Nanobody mutations against an actinomycete carrier domain

The target is a carrier domain-containing protein from Actinomycetes.

Target sequence: MPQHDTRPEPDHQRVEDTVLDLLAEILYVERDTVRSDTEFTAQGLDSILAVEYLAQVHEALGVKVTLEELHDLGTPGALAARVRQAPAGTGAGHGPHREGREGAV

Starting nanobody: EVQLVESGGGLVQPGGSLRLSCAASGGTISRYLTGWFRQAPGKEREFVAAIYAAYDLTAYADSVKGRFTISADNSKNTAYLQMNSLKPEDTAVYYCAKSRRGRFDDWGQGTLVTVSS

In silico complex, binder last:
């Protein structure tokens, strides 16, 4: 019998905080001006900065995200969700919506 | 200190090709974002292409997509810009630069590319 559980909070907050911290650092802006629900491009992340941003995400969080995938995700909040679901050496995937197999890049 | 030395510029006719090189010393080119920029007379410096080789990431300006290809050879610690189908509008001084946290702060001295009949 499946049960309804609340989701864990600490890992969610830590990943999202890291994603936002790195964004503020790359954009050279105050941390409190970056928002998880606003498009990367609206916050000033162009393709040049996005390349370095994704490298920093990989170094800090262990998840490789392609430039195409970043465009599809659109926002820091979506990226954080993607990072939490990625099998960066773990990730006991649940269901097909967790699989990011399209980027064999 | 990282040093960047561009080479390969010259005079070429429209439709021709050139390969620019950016030799790096004092650092490992694959571990940071390396970019090519250009500045035509009377214009601001503009982005051309960038590569972060360790992560297989590249980006190009729209004006050069399909004509220019950036690559890196880690064994030679060198980035390359292959420029094909050159146009007079590509005439500029081309600069190689290294990024640190979203800012390009180490620059070469530039190599001149002239595309003219």
């Amino acid at each position: 019998m499946p049960q309804h559980d609340t989701r864990p909070e600490p890992d969610h907050q830590r990943v999202e905080d890291t994603v936002l911290d790195l964004l503020a650092e790359i954009l050279y802006v105050e941390r409190d001006t970056v928002r998880s629900d606003t498009e990367f491009t609206a916050q000033g992340l162009d393709s040049i900065l996005a390349v370095e941003y994704l490298a920093q995400v990989h170094e800090a969080l262990g998840v490789k995200v392609t430039l195409e995938e970043l465009h599809d995700l659109g926002t820091p909040g979506a990226l954080a969700a993607r990072v939490r679901q990625a099998p960066a050496g773990t990730g006991a995937g649940h269901g097909p919506h967790r699989e990011g197999r399209e980027g064999a890049v | 200190e990282v040093q960047l030395v561009e080479s390969g510029g010259g005079l070429v006719q429209p439709g021709g090709s050139l390969r620019l090189s950016c030799a790096a010393s004092g650092g490992t080119i694959s571990r940071y974002l390396t970019g090519w920029f250009r500045q035509a007379p009377g214009k601001e410096r503009e982005f051309v292409a960038a590569i972060y080789a360790a992560y297989d990431l590249t980006a190009y300006a729209d004006s050069v997509k399909g004509r220019f290809t950036i690559s890196a050879d880690n064994s030679k610690n060198t980035a390359y810009l292959q420029m094909n189908s050159l146009k007079p509008e590509d005439t500029a001084v081309y600069y190689c630069a290294k990024s640190r946290r979203g800012r390009f702060d180490d620059w070469g001295q530039g190599t001149l590319v002239t595309v003219s009949s």

All structures and outcomes here are computed predictions, and none has been checked by experiment.

In sequential numbering, binder Tyr52 in CDR2 lies against Val51, Glu52 and Ala55 on a target helix. How does p.Tyr52Arg compare with the starting design?

Prediction: The mutant ranks about level, so the start remains the current lead. Arginine forms a salt bridge with target Glu52, but binder positions 52 and 57 lose target Val51, and binder Ser99 loses its hydrogen bond to target Glu52. Gain and losses may cancel.

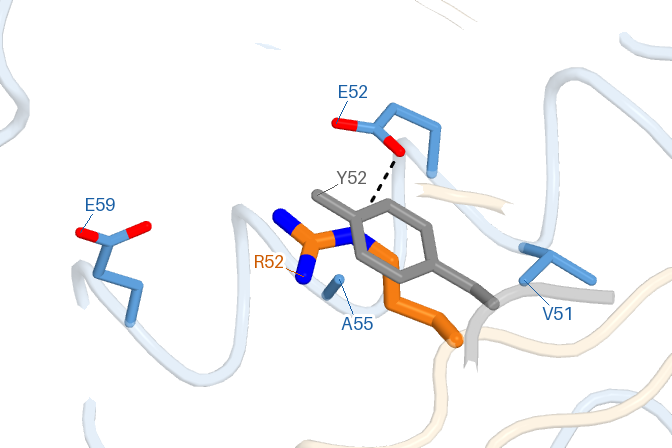
The p.Tyr52Arg site, with the old side chain gray, the new one orange, and target Val51, Glu52, Ala55 and Glu59 blue. Here and below, any dashes link polar atoms that lie close in one sampled model; the text goes by what most predictions agree on, which may be fewer bonds.

Binder Leu33 in CDR1 rests on target Val51. What does p.Leu33His do?

Prediction: It ranks worse and is dropped. No reliable pose emerges, but a polar ring is plausibly a poor partner for valine.

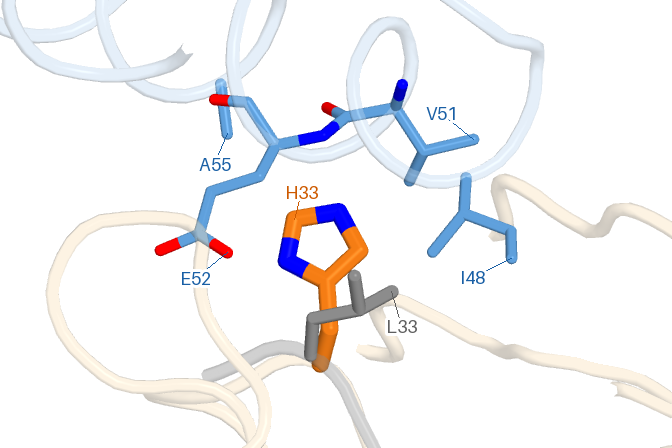
Mutation p.Leu33His, overlaid on the earlier pose near target Ile48 and Val51.

Binder Leu33 and Leu57 both meet target Val51, while binder Arg103 in CDR3 meets target Tyr28. How does p.Leu33Val/p.Leu57Phe/p.Arg103Gly fare?

Prediction: The mutant comes out behind and cannot be placed with confidence. Reshaping two hydrophobic contacts while removing the arginine side chain may spoil the fit, though no single mutation can be blamed.

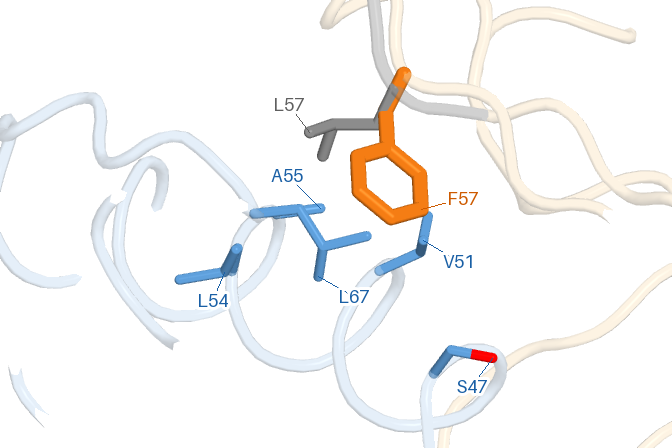
Mutation p.Leu57Phe, overlaid on the earlier pose near target Val51, Leu54 and Leu67.

What if p.Tyr52Phe removes the hydroxyl from the binder ring covering target Val51, Glu52 and Ala55?

Prediction: The ranking hardly moves, and tyrosine stays. Phenylalanine keeps target Val51 and Ala55, and binder Tyr55 gains packing against target Glu59. The hydroxyl seems dispensable.

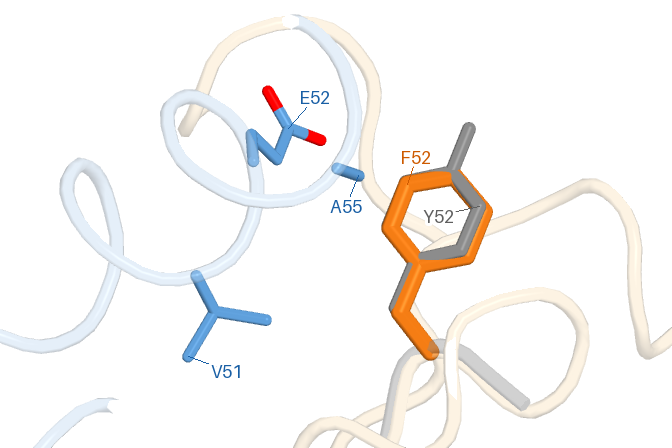
Mutation p.Tyr52Phe beside target Val51, Glu52 and Ala55, with the old binder overlaid on the new pose.

Binder Leu33 contacts target Val51, binder Thr58 grazes target Val51 and Leu67, and binder Asp105 in CDR3 has no lasting target contact. What follows from p.Leu33Met/p.Thr58Ala/p.Asp105Pro?

Prediction: This mutant comes out far ahead and becomes the current lead. The new residues touch much what the old ones did, but binder Asp56 gains a salt bridge to target Lys64, while binder Ser99 loses its bond to target Glu52. Flexible methionine or smaller alanine may let CDR2 settle differently, although their contributions are not separated.

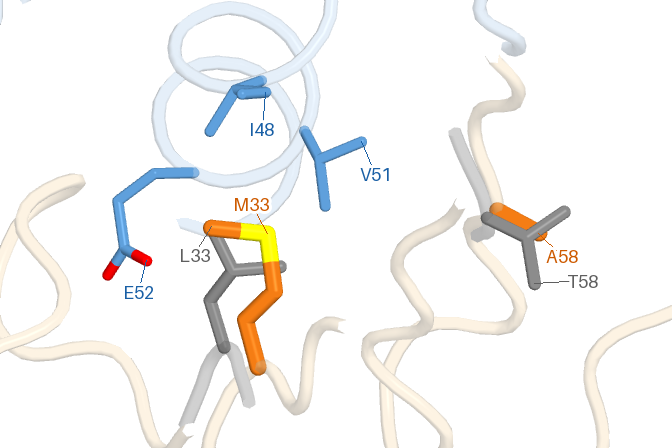
Mutations p.Leu33Met/p.Thr58Ala with target Ile48, Val51 and Glu52.

Binder Tyr52 now covers target Val51 and Ala55, binder Ser99 skims target Glu52, and binder Arg101 pairs with target Glu25. Where does p.Tyr52Ile/p.Ser99Thr/p.Arg101Tyr rank?

Prediction: It ranks far worse. Isoleucine meets target Val51 and Glu52, threonine stays marginal, and tyrosine lies on target Glu25 and Ile26 with a backbone hydrogen bond to target Glu52. The salt bridges to target Glu25 and Lys64 vanish, as does binder Leu57's contact with target Val51. These losses may outweigh the gains, which include a bridge from binder Arg31 to target Glu59.

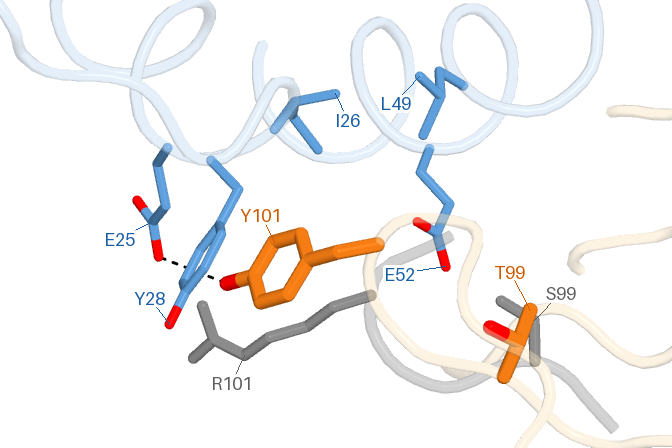
Mutations p.Ser99Thr/p.Arg101Tyr with target Glu25, Ile26 and Glu52.

Binder Tyr55 leans on target Ala55 and His58 and hydrogen-bonds to target Glu59. Binder Gly102 brushes target Ile48, Leu49 and Glu52, and binder Phe104 sits on target Ile48. What comes of p.Tyr55Gln/p.Gly102Asn/p.Phe104Tyr?

Prediction: The mutant falls far behind, with no dependable pose. Extra polar groups near hydrophobic target Ile48 are one possible cause.

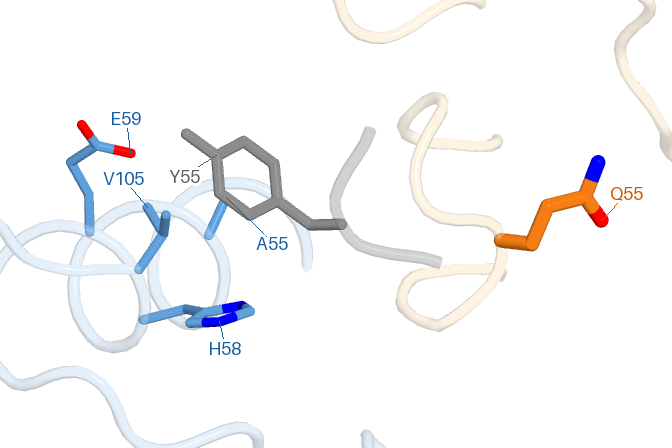
Mutation p.Tyr55Gln, overlaid on the earlier pose near target Ala55, His58 and Glu59.

Binder Ala58 only grazes target Val51 and Leu67, as binder Ser99 does target Glu52, while binder Arg103 rests on target Tyr28. How does p.Ala58Val/p.Ser99Lys/p.Arg103Asn compare?

Prediction: It ranks worse than the current lead. Valine stays peripheral, and lysine reaches target Ile48 and forms a salt bridge with target Glu52. Asparagine gives up target Tyr28, which may cost more than the new charge pair returns.

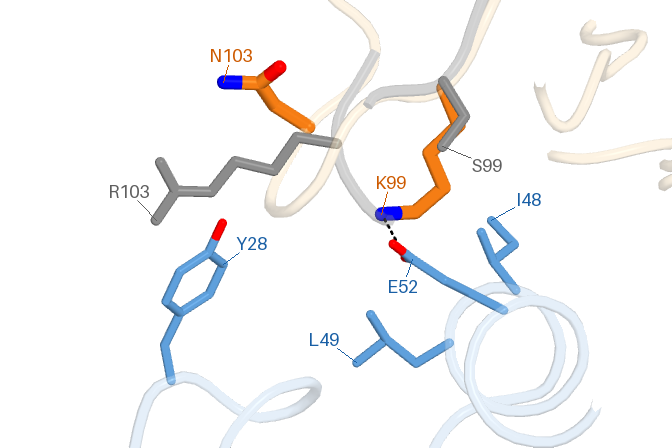
Mutations p.Ser99Lys/p.Arg103Asn with target Tyr28, Ile48 and Glu52.

Binder Met33 touches target Val51, binder Tyr52 spans target Val51 and Ala55, and binder Asp56 pairs with target Lys64. What does p.Met33Leu/p.Tyr52Arg/p.Asp56Gly yield?

Prediction: The result ranks far worse, and its placement is uncertain. Arginine alone was tolerated in the starting design, so suspicion falls more on losing the methionine or the acidic partner of target Lys64.

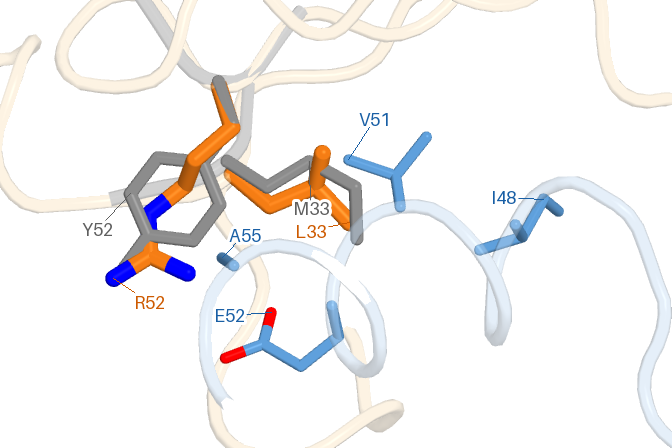
Mutations p.Met33Leu/p.Tyr52Arg, overlaid on the earlier pose near target Val51, Glu52 and Ala55.

Binder Tyr55 engages target Ala55, His58 and Glu59, and binder Arg101 bridges to target Glu25. What happens with p.Tyr55Leu/p.Arg101Ile?

Prediction: This pair comes out far behind. No trustworthy pose is found, but neither aliphatic side chain can replace the polar bond to a target glutamate, which may explain the drop.

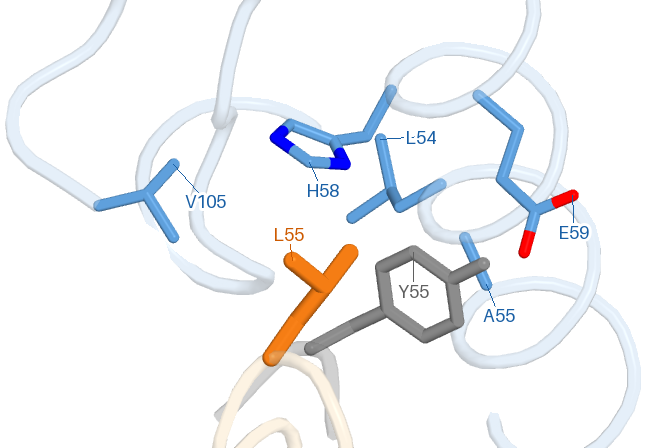
Mutation p.Tyr55Leu with target Ala55, His58 and Glu59.

Binder Ala54 in CDR2 makes no consistent target contact. Does p.Ala54Gly matter?

Prediction: Yes, it ranks worse. Glycine also stays clear of the target, and binder Met33 adds target Ile48, so contacts do not explain the result. Glycine may make the loop too flexible.

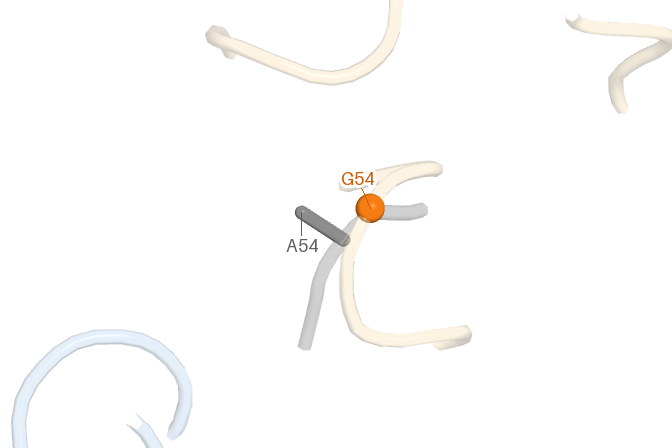
Mutation p.Ala54Gly, with the old binder overlaid on the new pose.

Binder Ala58 lightly touches target Val51 and Leu67, and binder Gly102 skims target Ile48, Leu49 and Glu52. How does p.Ala58Val/p.Gly102His fare?

Prediction: It roughly ties, and the current lead stands. The pose shifts, with valine grazing only target Leu67. Histidine lies against target Tyr28 and Leu49 and makes a backbone hydrogen bond to target Glu52. The rearrangement apparently accommodates the bulk without net benefit.

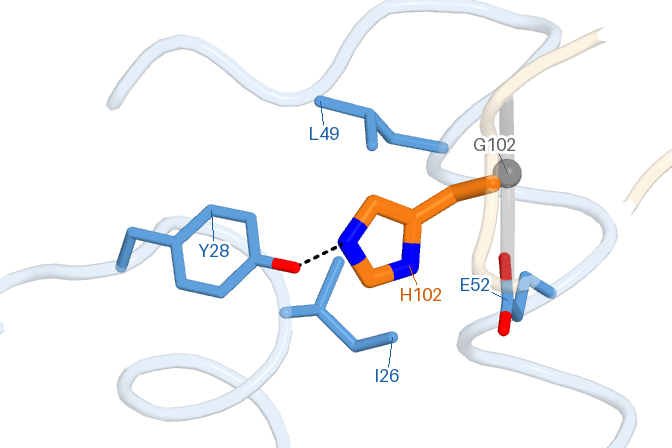
Mutation p.Gly102His near target Tyr28, Leu49 and Glu52, with the old binder overlaid on the new pose.

Binder Met33 rests on target Val51, and binder Ala58 brushes target Val51 and Leu67. What if p.Met33Leu/p.Ala58Thr restores both starting residues?

Prediction: The mutant lands far behind. Leucine meets target Val51 and Glu52, threonine remains marginal, and binder Ser99 regains its bond to target Glu52, so the contacts offer no clear cause. Binder Pro105 is still present, suggesting that the earlier gain needs binder Met33, Ala58 or both.

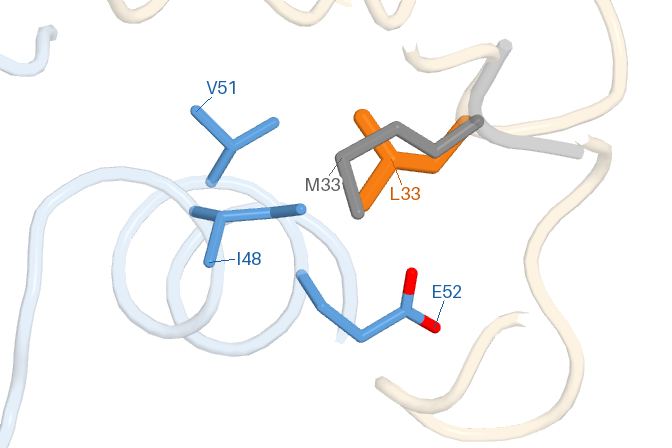
Mutation p.Met33Leu with target Ile48, Val51 and Glu52.

Binder Tyr32 in CDR1 has no regular partner on the target. What does p.Tyr32Phe do?

Prediction: It ranks better and becomes the current lead. Phenylalanine has no regular partner either, but binder Tyr55 gains packing against target Glu59 and binder Ser99 hydrogen-bonds to target Glu52. The effect is probably indirect, perhaps through the way the loops sit together.

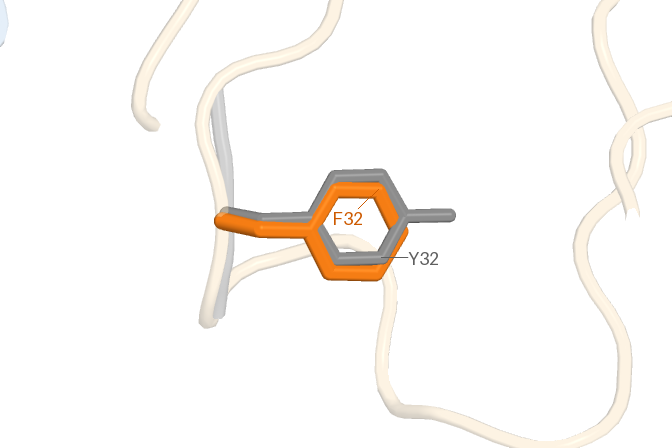
Close-up of p.Tyr32Phe in the binder.

Binder Tyr52 lies over target Val51 and Ala55, and binder Phe104 over target Ile48. Where does p.Tyr52Trp/p.Phe104Met land?

Prediction: It comes out far behind, without a credible pose. Tryptophan may crowd the helix, or methionine may cover target Ile48 less well than a flat ring.

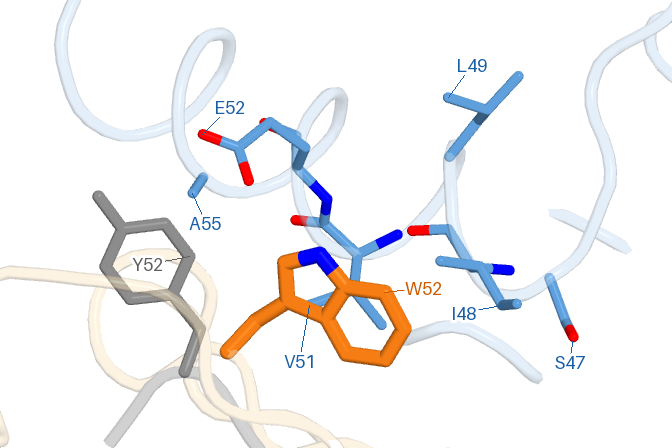
Mutation p.Tyr52Trp, overlaid on the earlier pose near target Ile48, Val51 and Ala55.

Binder Met33 contacts target Val51, binder Ser99 bonds to target Glu52, and binder Gly102 grazes target Ile48, Leu49 and Glu52. What follows from p.Met33Ile/p.Ser99Asp/p.Gly102Thr?

Prediction: The mutant ranks far worse. Isoleucine reaches target Val51 and Glu52, but aspartate and threonine hold no stable contact. Despite new packing elsewhere, binder Phe104 leaves target Ile48. Repulsion between aspartate and target Glu52 may help displace CDR3.

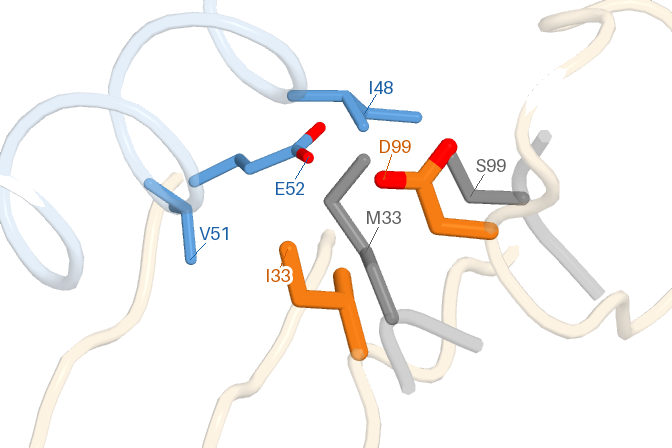
Mutations p.Met33Ile/p.Ser99Asp with target Ile48, Val51 and Glu52.

Binder Tyr55 lies along target Ala55, His58 and Glu59, hydrogen-bonding to the glutamate, while binder Arg100 just reaches target Tyr28. How does p.Tyr55Ser/p.Arg100Val compare?

Prediction: The pair comes out ahead and becomes the current lead. Serine keeps target Ala55 and His58 and hydrogen-bonds to the histidine, while valine only brushes target Tyr28. The pose shifts, and binder Tyr52 leaves target Val51. A small hydroxyl side chain may let CDR2 reseat on the helix, though either mutation could supply the gain.

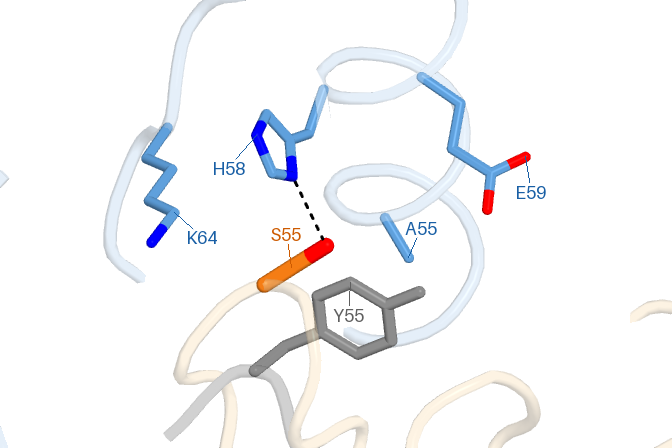
Mutation p.Tyr55Ser with target Ala55, His58, Glu59 and Lys64.

Binder Arg101 now rests against target Tyr28 and hydrogen-bonds to it. What does p.Arg101Leu change?

Prediction: The rank is essentially unchanged, so arginine stays. Leucine makes only glancing contact with target Glu25, Ile26, Leu49, Glu52 and Gln56, suggesting that the arginine's interactions add little in this pose.

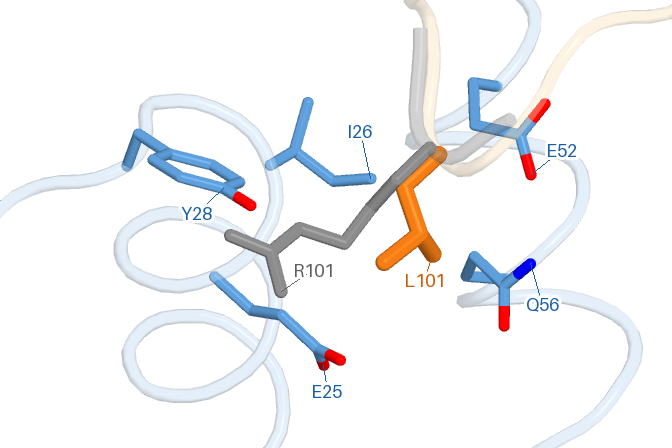
Mutation p.Arg101Leu with target Glu25, Ile26, Tyr28, Glu52 and Gln56.

The best design overall carries p.Tyr32Phe/p.Leu33Met/p.Tyr55Ser/p.Thr58Ala/p.Arg100Val/p.Asp105Pro. It ranks far better than the start, and its interface is predicted with confidence.

Final nanobody: EVQLVESGGGLVQPGGSLRLSCAASGGTISRFMTGWFRQAPGKEREFVAAIYAASDLAAYADSVKGRFTISADNSKNTAYLQMNSLKPEDTAVYYCAKSVRGRFPDWGQGTLVTVSS

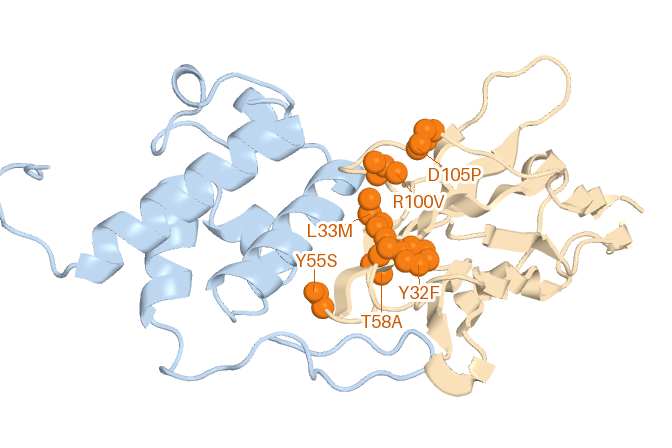
The whole final complex, with the target pale blue, the binder pale orange and side chains that differ from the start as orange spheres.

The predictions favor a binder that covers the target's helical face with hydrophobic side chains: binder Phe47 and Phe104 on target Ile48, binder Met33 on target Val51, binder Leu57 across target Val51, Leu54 and Ala55, and binder Tyr52 on target Ala55. Polar contacts surround this patch, with binder Asp56 pairing with target Lys64 and the small hydroxyl side chains of binder Ser55 and Ser99 bonding to target His58 and Glu52. Binder Arg101 and Arg103 meet target Tyr28, although leucine serves about equally at binder position 101. Just outside the interface, binder Phe32 is preferred to tyrosine.

The predictions also favor keeping binder Met33 and Ala58 together over their starting counterparts, and avoiding histidine at binder position 33 and glycine at 54. More tentatively, because these mutations came in combinations, they argue against an acid at binder position 99, tryptophan at 52, and giving up binder Asp56, Arg103 or Phe104.